# Fitting a minibinder to an archaeal exosome protein

How can a small protein grip a surface that mixes greasy side chains, charges of both signs and exposed backbone? This site on an archaeal exosome protein poses that problem to a 64-residue minibinder. Every structure and outcome here comes from comparing computed models, not from measurement.

Target sequence: MGLHSVSWSVNVSALDQMKLIEDSLKWIAGEKSSIEITKDKSFHGAKQYYIEAKNNNKKDSQKSLERLGEEVLREILELGVQTRVDDNKFFHIRLELSELVRGEVSLANEKTVSSTVKGKFKIESYPGDSTIKVISNLIEELIDSAK

Starting binder: RPDVKVLKEKRITAGGQPYRALIFDFKGSLVLLILSPEGVAENREVASEEDAERLLREYMRSVQ

Predicted structure:
Amino acid sequence: MGLHSVSWSVNVSALDQMKLIEDSLKWIAGEKSSIEITKDKSFHGAKQYYIEAKNNNKKDSQKSLERLGEEVLREILELGVQTRVDDNKFFHIRLELSELVRGEVSLANEKTVSSTVKGKFKIESYPGDSTIKVISNLIEELIDSAK
Amino acid sequence: RPDVKVLKEKRITAGGQPYRALIFDFKGSLVLLILSPEGVAENREVASEEDAERLLREYMRSVQ
Repeated sequence: MGLHSVSWSVNVSALDQMKLIEDSLKWIAGEKSSIEITKDKSFHGAKQYYIEAKNNNKKDSQKSLERLGEEVLREILELGVQTRVDDNKFFHIRLELSELVRGEVSLANEKTVSSTVKGKFKIESYPGDSTIKVISNLIEELIDSAK
Repeated sequence: RPDVKVLKEKRITAGGQPYRALIFDFKGSLVLLILSPEGVAENREVASEEDAERLLREYMRSVQ
């Protein structure tokens, strides 16, 4: 059991000069990921775009999770995995965009006041299996292999 | 990431909202990045750090 896919996404107000943002997304999602851009309407009605890097390769998806790094993975376990798993078998992570663009991974929290990057991993599990247990075991395995 | 270097970083409150402004050297080009709670508010190549500072002041004035 593992991951089917991953996506990492960001909201932007304009598409000009998006190379930094796209490079950052591909770095965390995998170089073979595809970039998709969707026009979005913000809460205030202003035009916004949703830039998403998607990767449907299982190994690349696991590597994307591994790229969070041992410290962040341990932090996720300490904070609890159950609040990040939804009813559709997605595991959710938010990172600080200001750190990602400089090549650093920092888990977003309630004190984060700037833009976040939203990660979404689809968990591979059989019906009836604990999705929380699947992702927890995977994270623990990744921490052990980081040695 | 060796192709990205942060030259300046500022935290600014404007119109009751927190912003983060960064000036990058990205692959030899200067980029102004302005981040709001809602997303990337500005991501623009600039000619110089002075130009970036001017654009930042203009942007912050517009959101007051």

Each mutant is built on and compared with the best design so far, the incumbent. Mutations always refer to the binder.

## K10R/E38N

Problem: What happens when K10R in strand 1 joins E38N in a loop?

Solution: The mutant scores about level with the starting design, which stays. Neither lysine nor arginine at position 10 steadily touches the target, and residue 38 only grazes target N11 and Q48, charged or not.

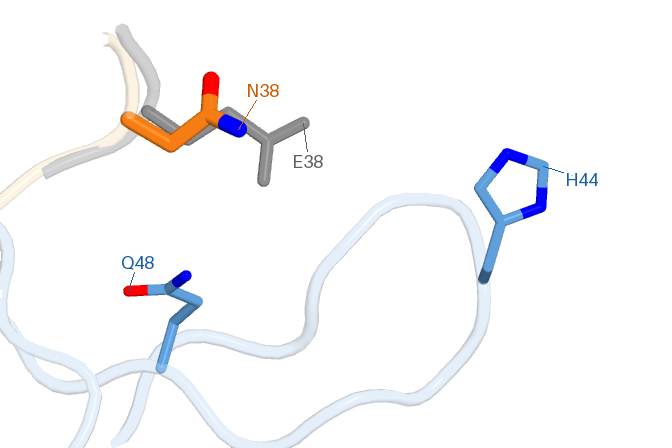
E38N is shown near target H44 and Q48, with the old side chain gray, the new one orange and target residues blue. In every panel, a dashed line is a polar contact in that particular model; the text counts only contacts that most of the models share.

## R1E/R44M

Problem: How does the binder respond to losing two arginines through R1E/R44M?

Solution: It is expected to be a weaker binder and cannot be placed reliably. Incumbent R1 hydrogen-bonds to target S24 and lies against W27 and G103, while R44 hardly reaches target Q17. A glutamate near target D23 may be repelled, though neither mutation is tested alone.

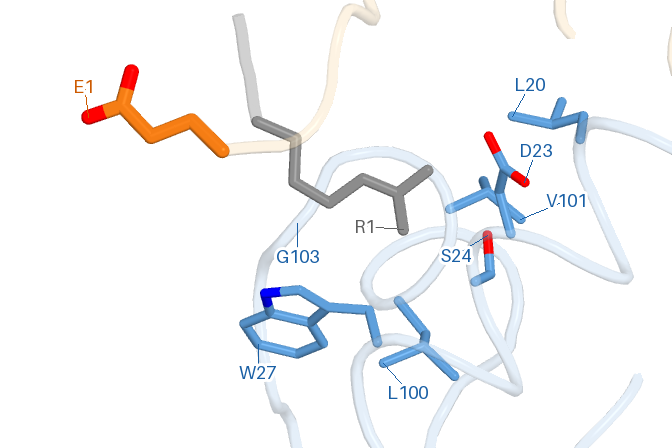
R1E is laid onto the earlier pose near target D23, S24 and W27.

## L35F/E45D

Problem: What comes of L35F/E45D, which enlarges a strand 3 residue and shortens one in strand 4?

Solution: The calculation disfavors it, leaving the binding mode uncertain. Binder L35 nestles against target L97, S98 and S115, where a rigid ring may fit poorly. E45, which only brushes target Q17, seems the less likely cause.

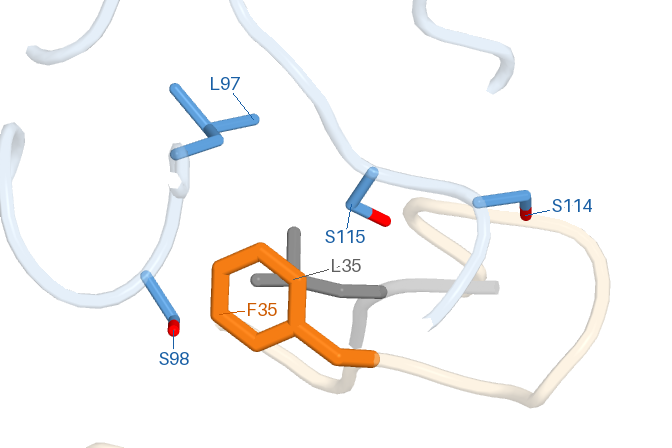
L35F is shown with target L97, S98, S114 and S115.

## R1S/D3R

Problem: What does shifting the N-terminal arginine through R1S/D3R do?

Solution: The prediction is essentially unchanged, so the incumbent stays. Serine keeps the contact with target W27 but loses S24 and G103. R3 finds no steady partner, yet removes a negative charge near target D23. These effects may cancel, or may both be small.

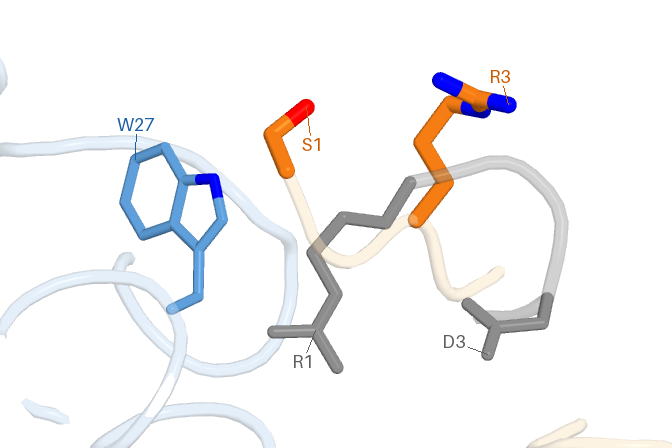
R1S/D3R is shown near target W27, with the old binder laid onto the new pose.

## R20L/L35T/S36N/N43R

Problem: How does R20L/L35T/S36N/N43R, spanning three strands, fare?

Solution: It scores below the incumbent, without a dependable pose. In the incumbent, R20 hydrogen-bonds to target S98, L35 touches L97, S36 pairs with the S115 backbone, and N43 bonds to the Q17 backbone. With all of these altered together, no single mutation can be blamed.

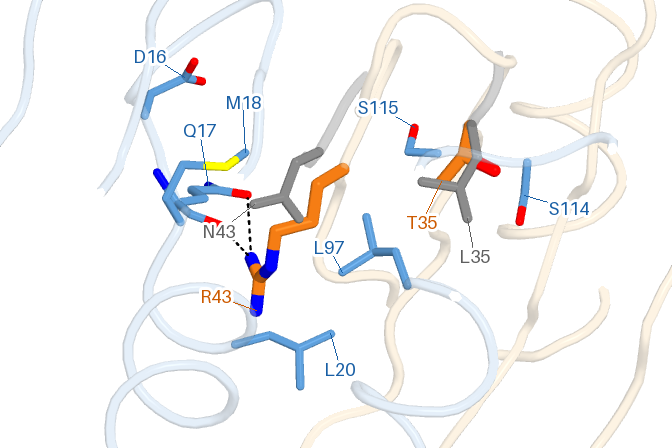
N43R and L35T are shown with target D16, Q17, M18, L97 and S115.

## R1P/V4R/F26N/L35T

Problem: What is the effect of R1P/V4R/F26N/L35T?

Solution: The set is predicted to weaken binding, and its placement is unresolved. It removes the F26 ring from target K19, L20 and D23, shrinks L35, and puts a charge at position 4, near target L20, V101 and R102. Lost nonpolar contact is a plausible cause, while the part played by proline is unknown.

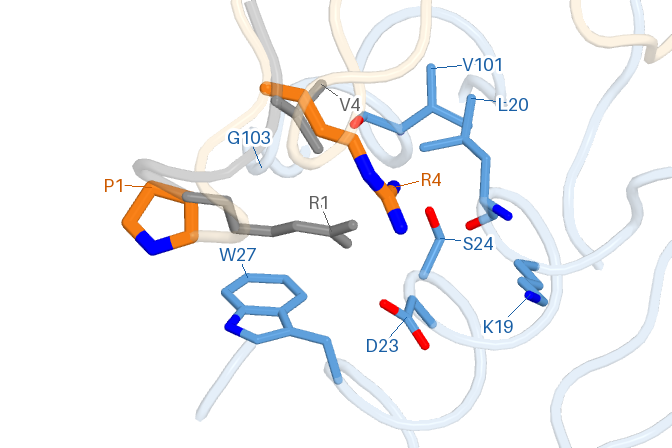
R1P and V4R are laid onto the earlier pose near target L20, W27 and V101.

## F24Q/E45L

Problem: Where does F24Q/E45L, in strands 2 and 4, leave the binder?

Solution: It comes out behind in the prediction, with no trustworthy arrangement. Binder F24 covers target L20 and V101, greasy residues that offer a glutamine amide no side-chain hydrogen bonds. That probably matters more than replacing the peripheral E45.

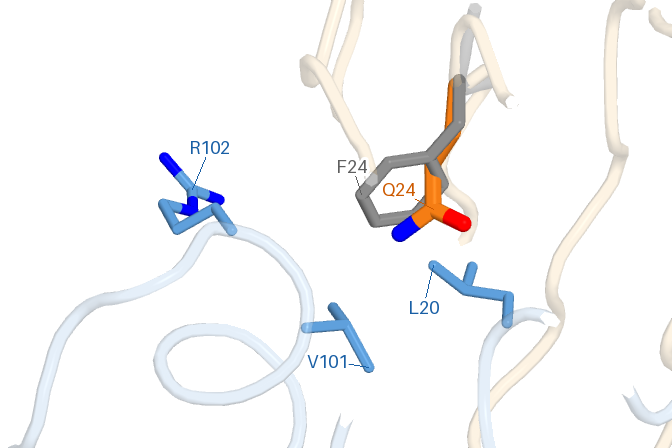
F24Q is laid onto the earlier pose beside target L20, V101 and R102.

## F24M/G39E

Problem: What follows from F24M in strand 2 together with G39E in strand 4?

Solution: The mutant is expected to be a much stronger binder and becomes the incumbent. Flexible, nonpolar methionine keeps the contacts with target L20 and V101. Glycine offers only a backbone hydrogen bond to target S115, whereas E39 retains that bond, lies along N11, V12 and S13, and hydrogen-bonds to Q48. Binder N43 loses touch with target M18. The added contacts point to G39E, although the pair is never separated.

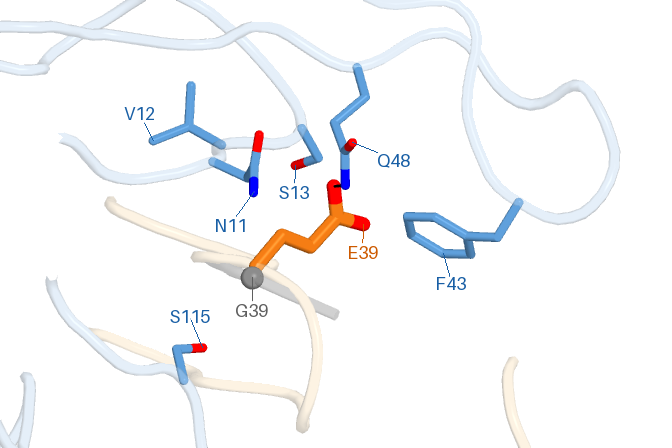
G39E is shown with target N11, V12, S13, Q48 and S115.

## V4I/F26Y/L33M/E45H

Problem: How does V4I/F26Y/L33M/E45H, one mutation per strand, compare?

Solution: The calculation favors it, and all four mutations carry forward. The longer I4 reaches target L20 and V101. Y26 keeps the old ring's contacts, adds target Q17, and hydrogen-bonds to D23 and the K19 backbone. M33 trades target L20 and V101 for I21, and H45 gives up a backbone hydrogen bond with Q17. Fuller packing and the tyrosine hydroxyl plausibly outweigh these losses.

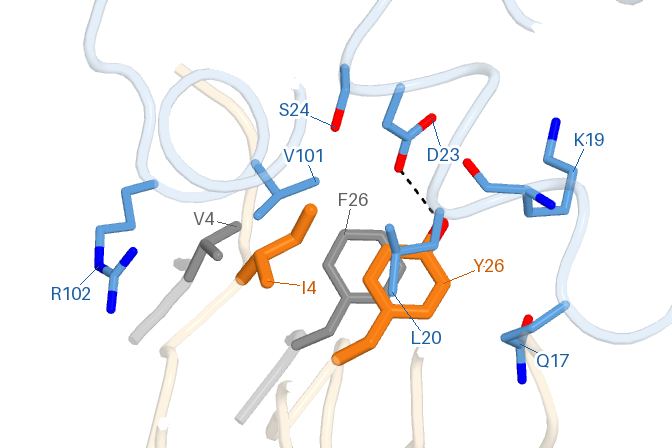
F26Y and V4I are shown with target Q17, K19, L20, D23 and V101.

## L22V/L35Y

Problem: What results from L22V/L35Y, which resizes two leucines facing target S98?

Solution: The mutant scores far below the incumbent. The shorter V22 loses S98, while Y35 keeps it and adds target L97 and S115. Elsewhere, binder I4 and M24 both leave target L20, and I4 swaps V101 for R102. The ring may gain its local contacts by displacing the sheet, though the valine could also be responsible.

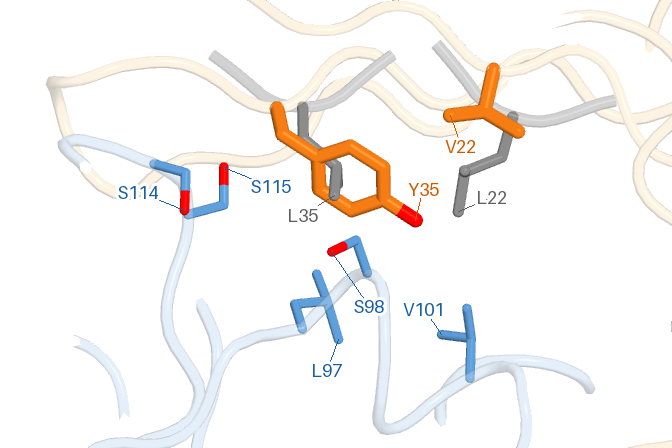
L35Y and L22V are shown with target L97, S98, V101, S114 and S115.

## R1P/N43A

Problem: What changes when R1P at the terminus accompanies N43A in strand 4?

Solution: The pair is predicted to strengthen binding and forms the new incumbent. P1 keeps target W27 while releasing G103. A43 loses the amide's hydrogen bond to target Q17, but touches L15 and pairs its backbone with D16 as well as Q17. Binder V40 also gains target L15, M33 gains V101, and L35 gains S114. The small alanine may let the strand settle closer, but its share is not isolated.

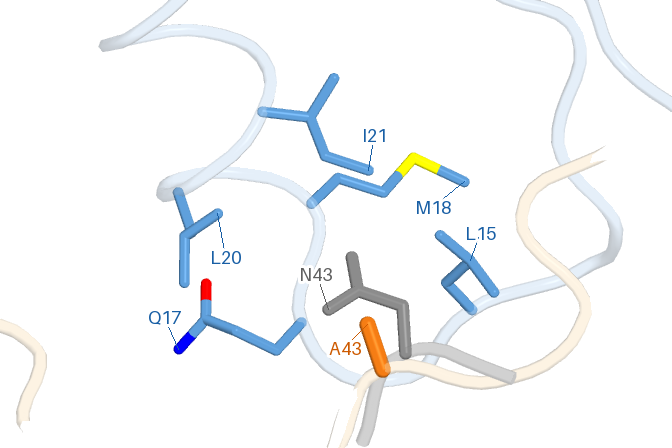
N43A is shown with target L15, Q17, M18, L20 and I21.

## Y26N/E38G

Problem: How does the design take Y26N in strand 2 with E38G in a loop?

Solution: It comes out far behind in the prediction. Asparagine merely skims target Q17 and L20, losing the ring's broad contact and its hydrogen bond to D23. The salt bridge from binder E9 to target R102 also disappears. Residue 38 is marginal before and after, so tyrosine is the likelier loss, though glycine may loosen the loop.

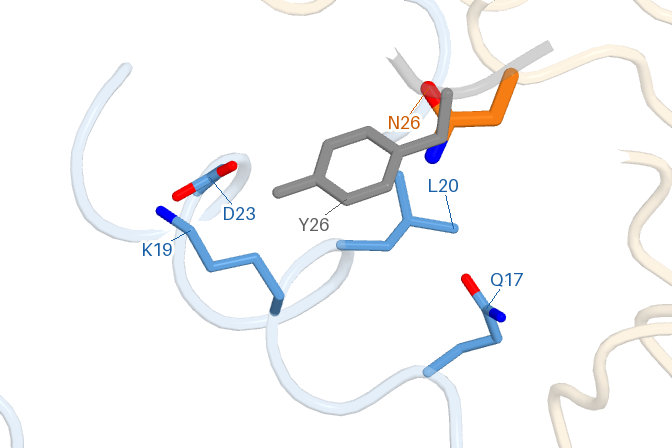
Y26N is shown with target Q17, K19, L20 and D23.

## L22F/Y26N

Problem: What if strand 2 gains one ring and loses another through L22F/Y26N?

Solution: The mutant is disfavored by the calculation. F22 meets target S98 just as leucine does, while N26 has no steady contact. Binder P2 shifts toward target V101 and G103, and the E9 salt bridge breaks again. The new ring apparently cannot make up for the old one.

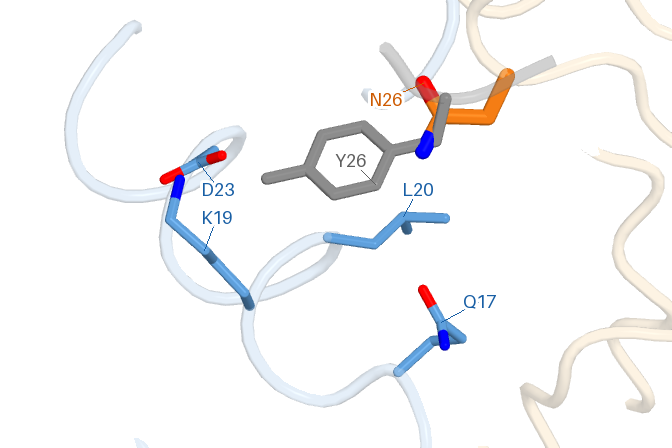
Y26N is shown beside target Q17, K19, L20 and D23.

## P1K/Y26K/M33Q/P37E

Problem: How do the polar replacements P1K/Y26K/M33Q/P37E perform?

Solution: They are predicted to weaken binding greatly, and no convincing pose emerges. Incumbent P1, Y26 and M33 cover target W27, L20 and V101 respectively, while P37 is peripheral. Lysine 26 could in principle pair with target D23, but it lacks a flat ring and would sit near K19. The individual effects remain unknown.

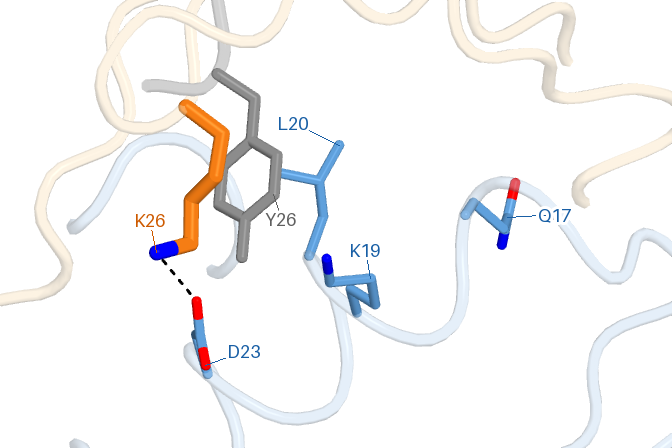
Y26K is shown with target Q17, K19, L20 and D23.

## Y26N/V40I

Problem: What does Y26N do alongside V40I in strand 4?

Solution: This is expected to be a much weaker binder. N26 again scarcely reaches the target. I40 keeps target V12 and gains Q48 and a backbone hydrogen bond to S115, but loses L15, I21 and the backbone pairing with N11 and S13. The larger side chain may dislodge the strand, compounding the loss of tyrosine.

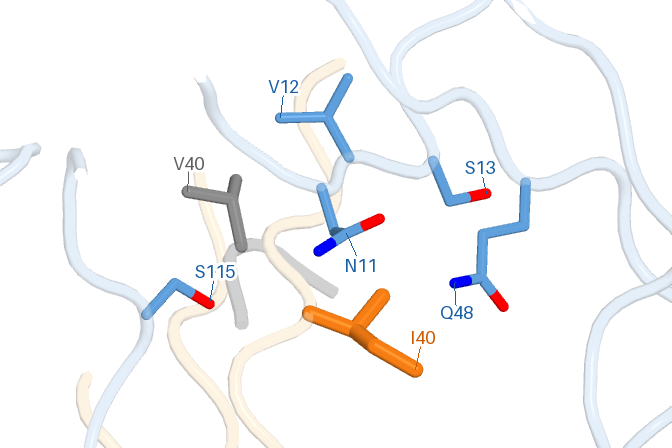
V40I is shown with target N11, V12, S13, Q48 and S115, with the old binder laid onto the new pose.

## P1Y/L35Y/S36Y/A43V

Problem: What is the outcome of enlarging four side chains through P1Y/L35Y/S36Y/A43V?

Solution: The mutant scores far below the incumbent and has no reliable placement. Incumbent P1 touches target W27 and L35 touches S98 and S114, while S36 and A43 make backbone pairs with S115 and D16/Q17. Extra bulk could pry these backbones apart, but that is only an inference.

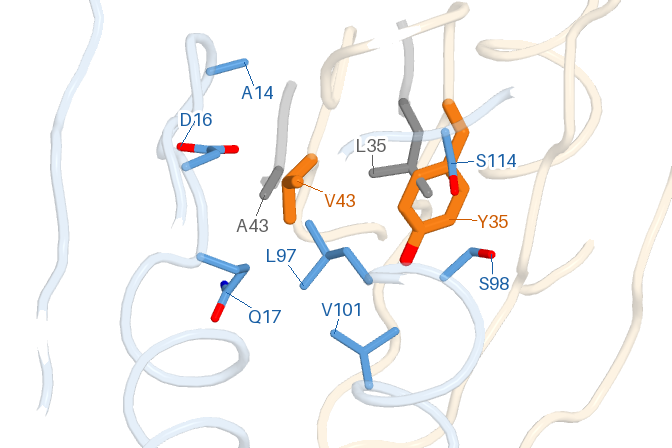
L35Y and A43V are shown with target D16, Q17, L97, S98 and S114.

## What this target wants

The best design carries R1P/V4I/F24M/F26Y/L33M/G39E/N43A/E45H. Its interface is confidently modelled, and it is expected to be a much stronger binder than the start.

Final binder: PPDIKVLKEKRITAGGQPYRALIMDYKGSLVLMILSPEEVAEARHVASEEDAERLLREYMRSVQ

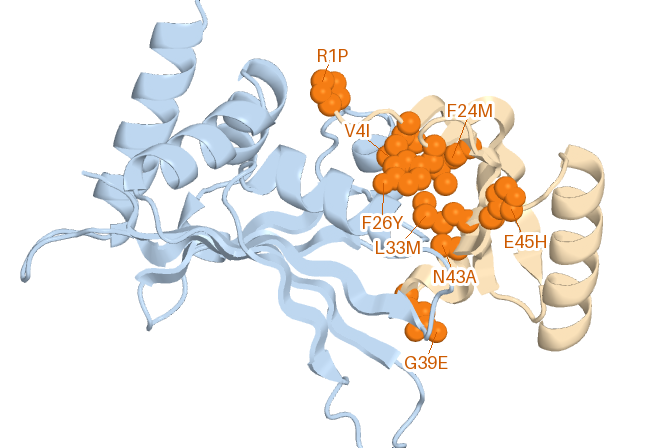
The whole final complex is shown with the target pale blue, the binder pale orange and the changed side chains as orange spheres.

The predictions favor nonpolar side chains at binder positions 4, 24 and 33, covering target L20 and V101. At position 26 they favor tyrosine, whose ring lies over target K19 and L20 while it hydrogen-bonds to D23.

Along strand 4, the favored design has glutamate at 39 reaching target Q48, valine at 40 and alanine at 43, with backbone pairing to target N11, S13, D16 and Q17. Binder S36 pairs with target S115, and L22 and L35 rest against S98. Salt bridges link binder E9, K27 and R44 to target R102, D23 and D16, respectively.

The predictions argue against glutamine at 24, asparagine or lysine at 26, rings or threonine at 35, and extra bulk at 40 and 43. Each of these appears only alongside other mutations, so the warnings are strongest where they recur, at positions 26 and 35.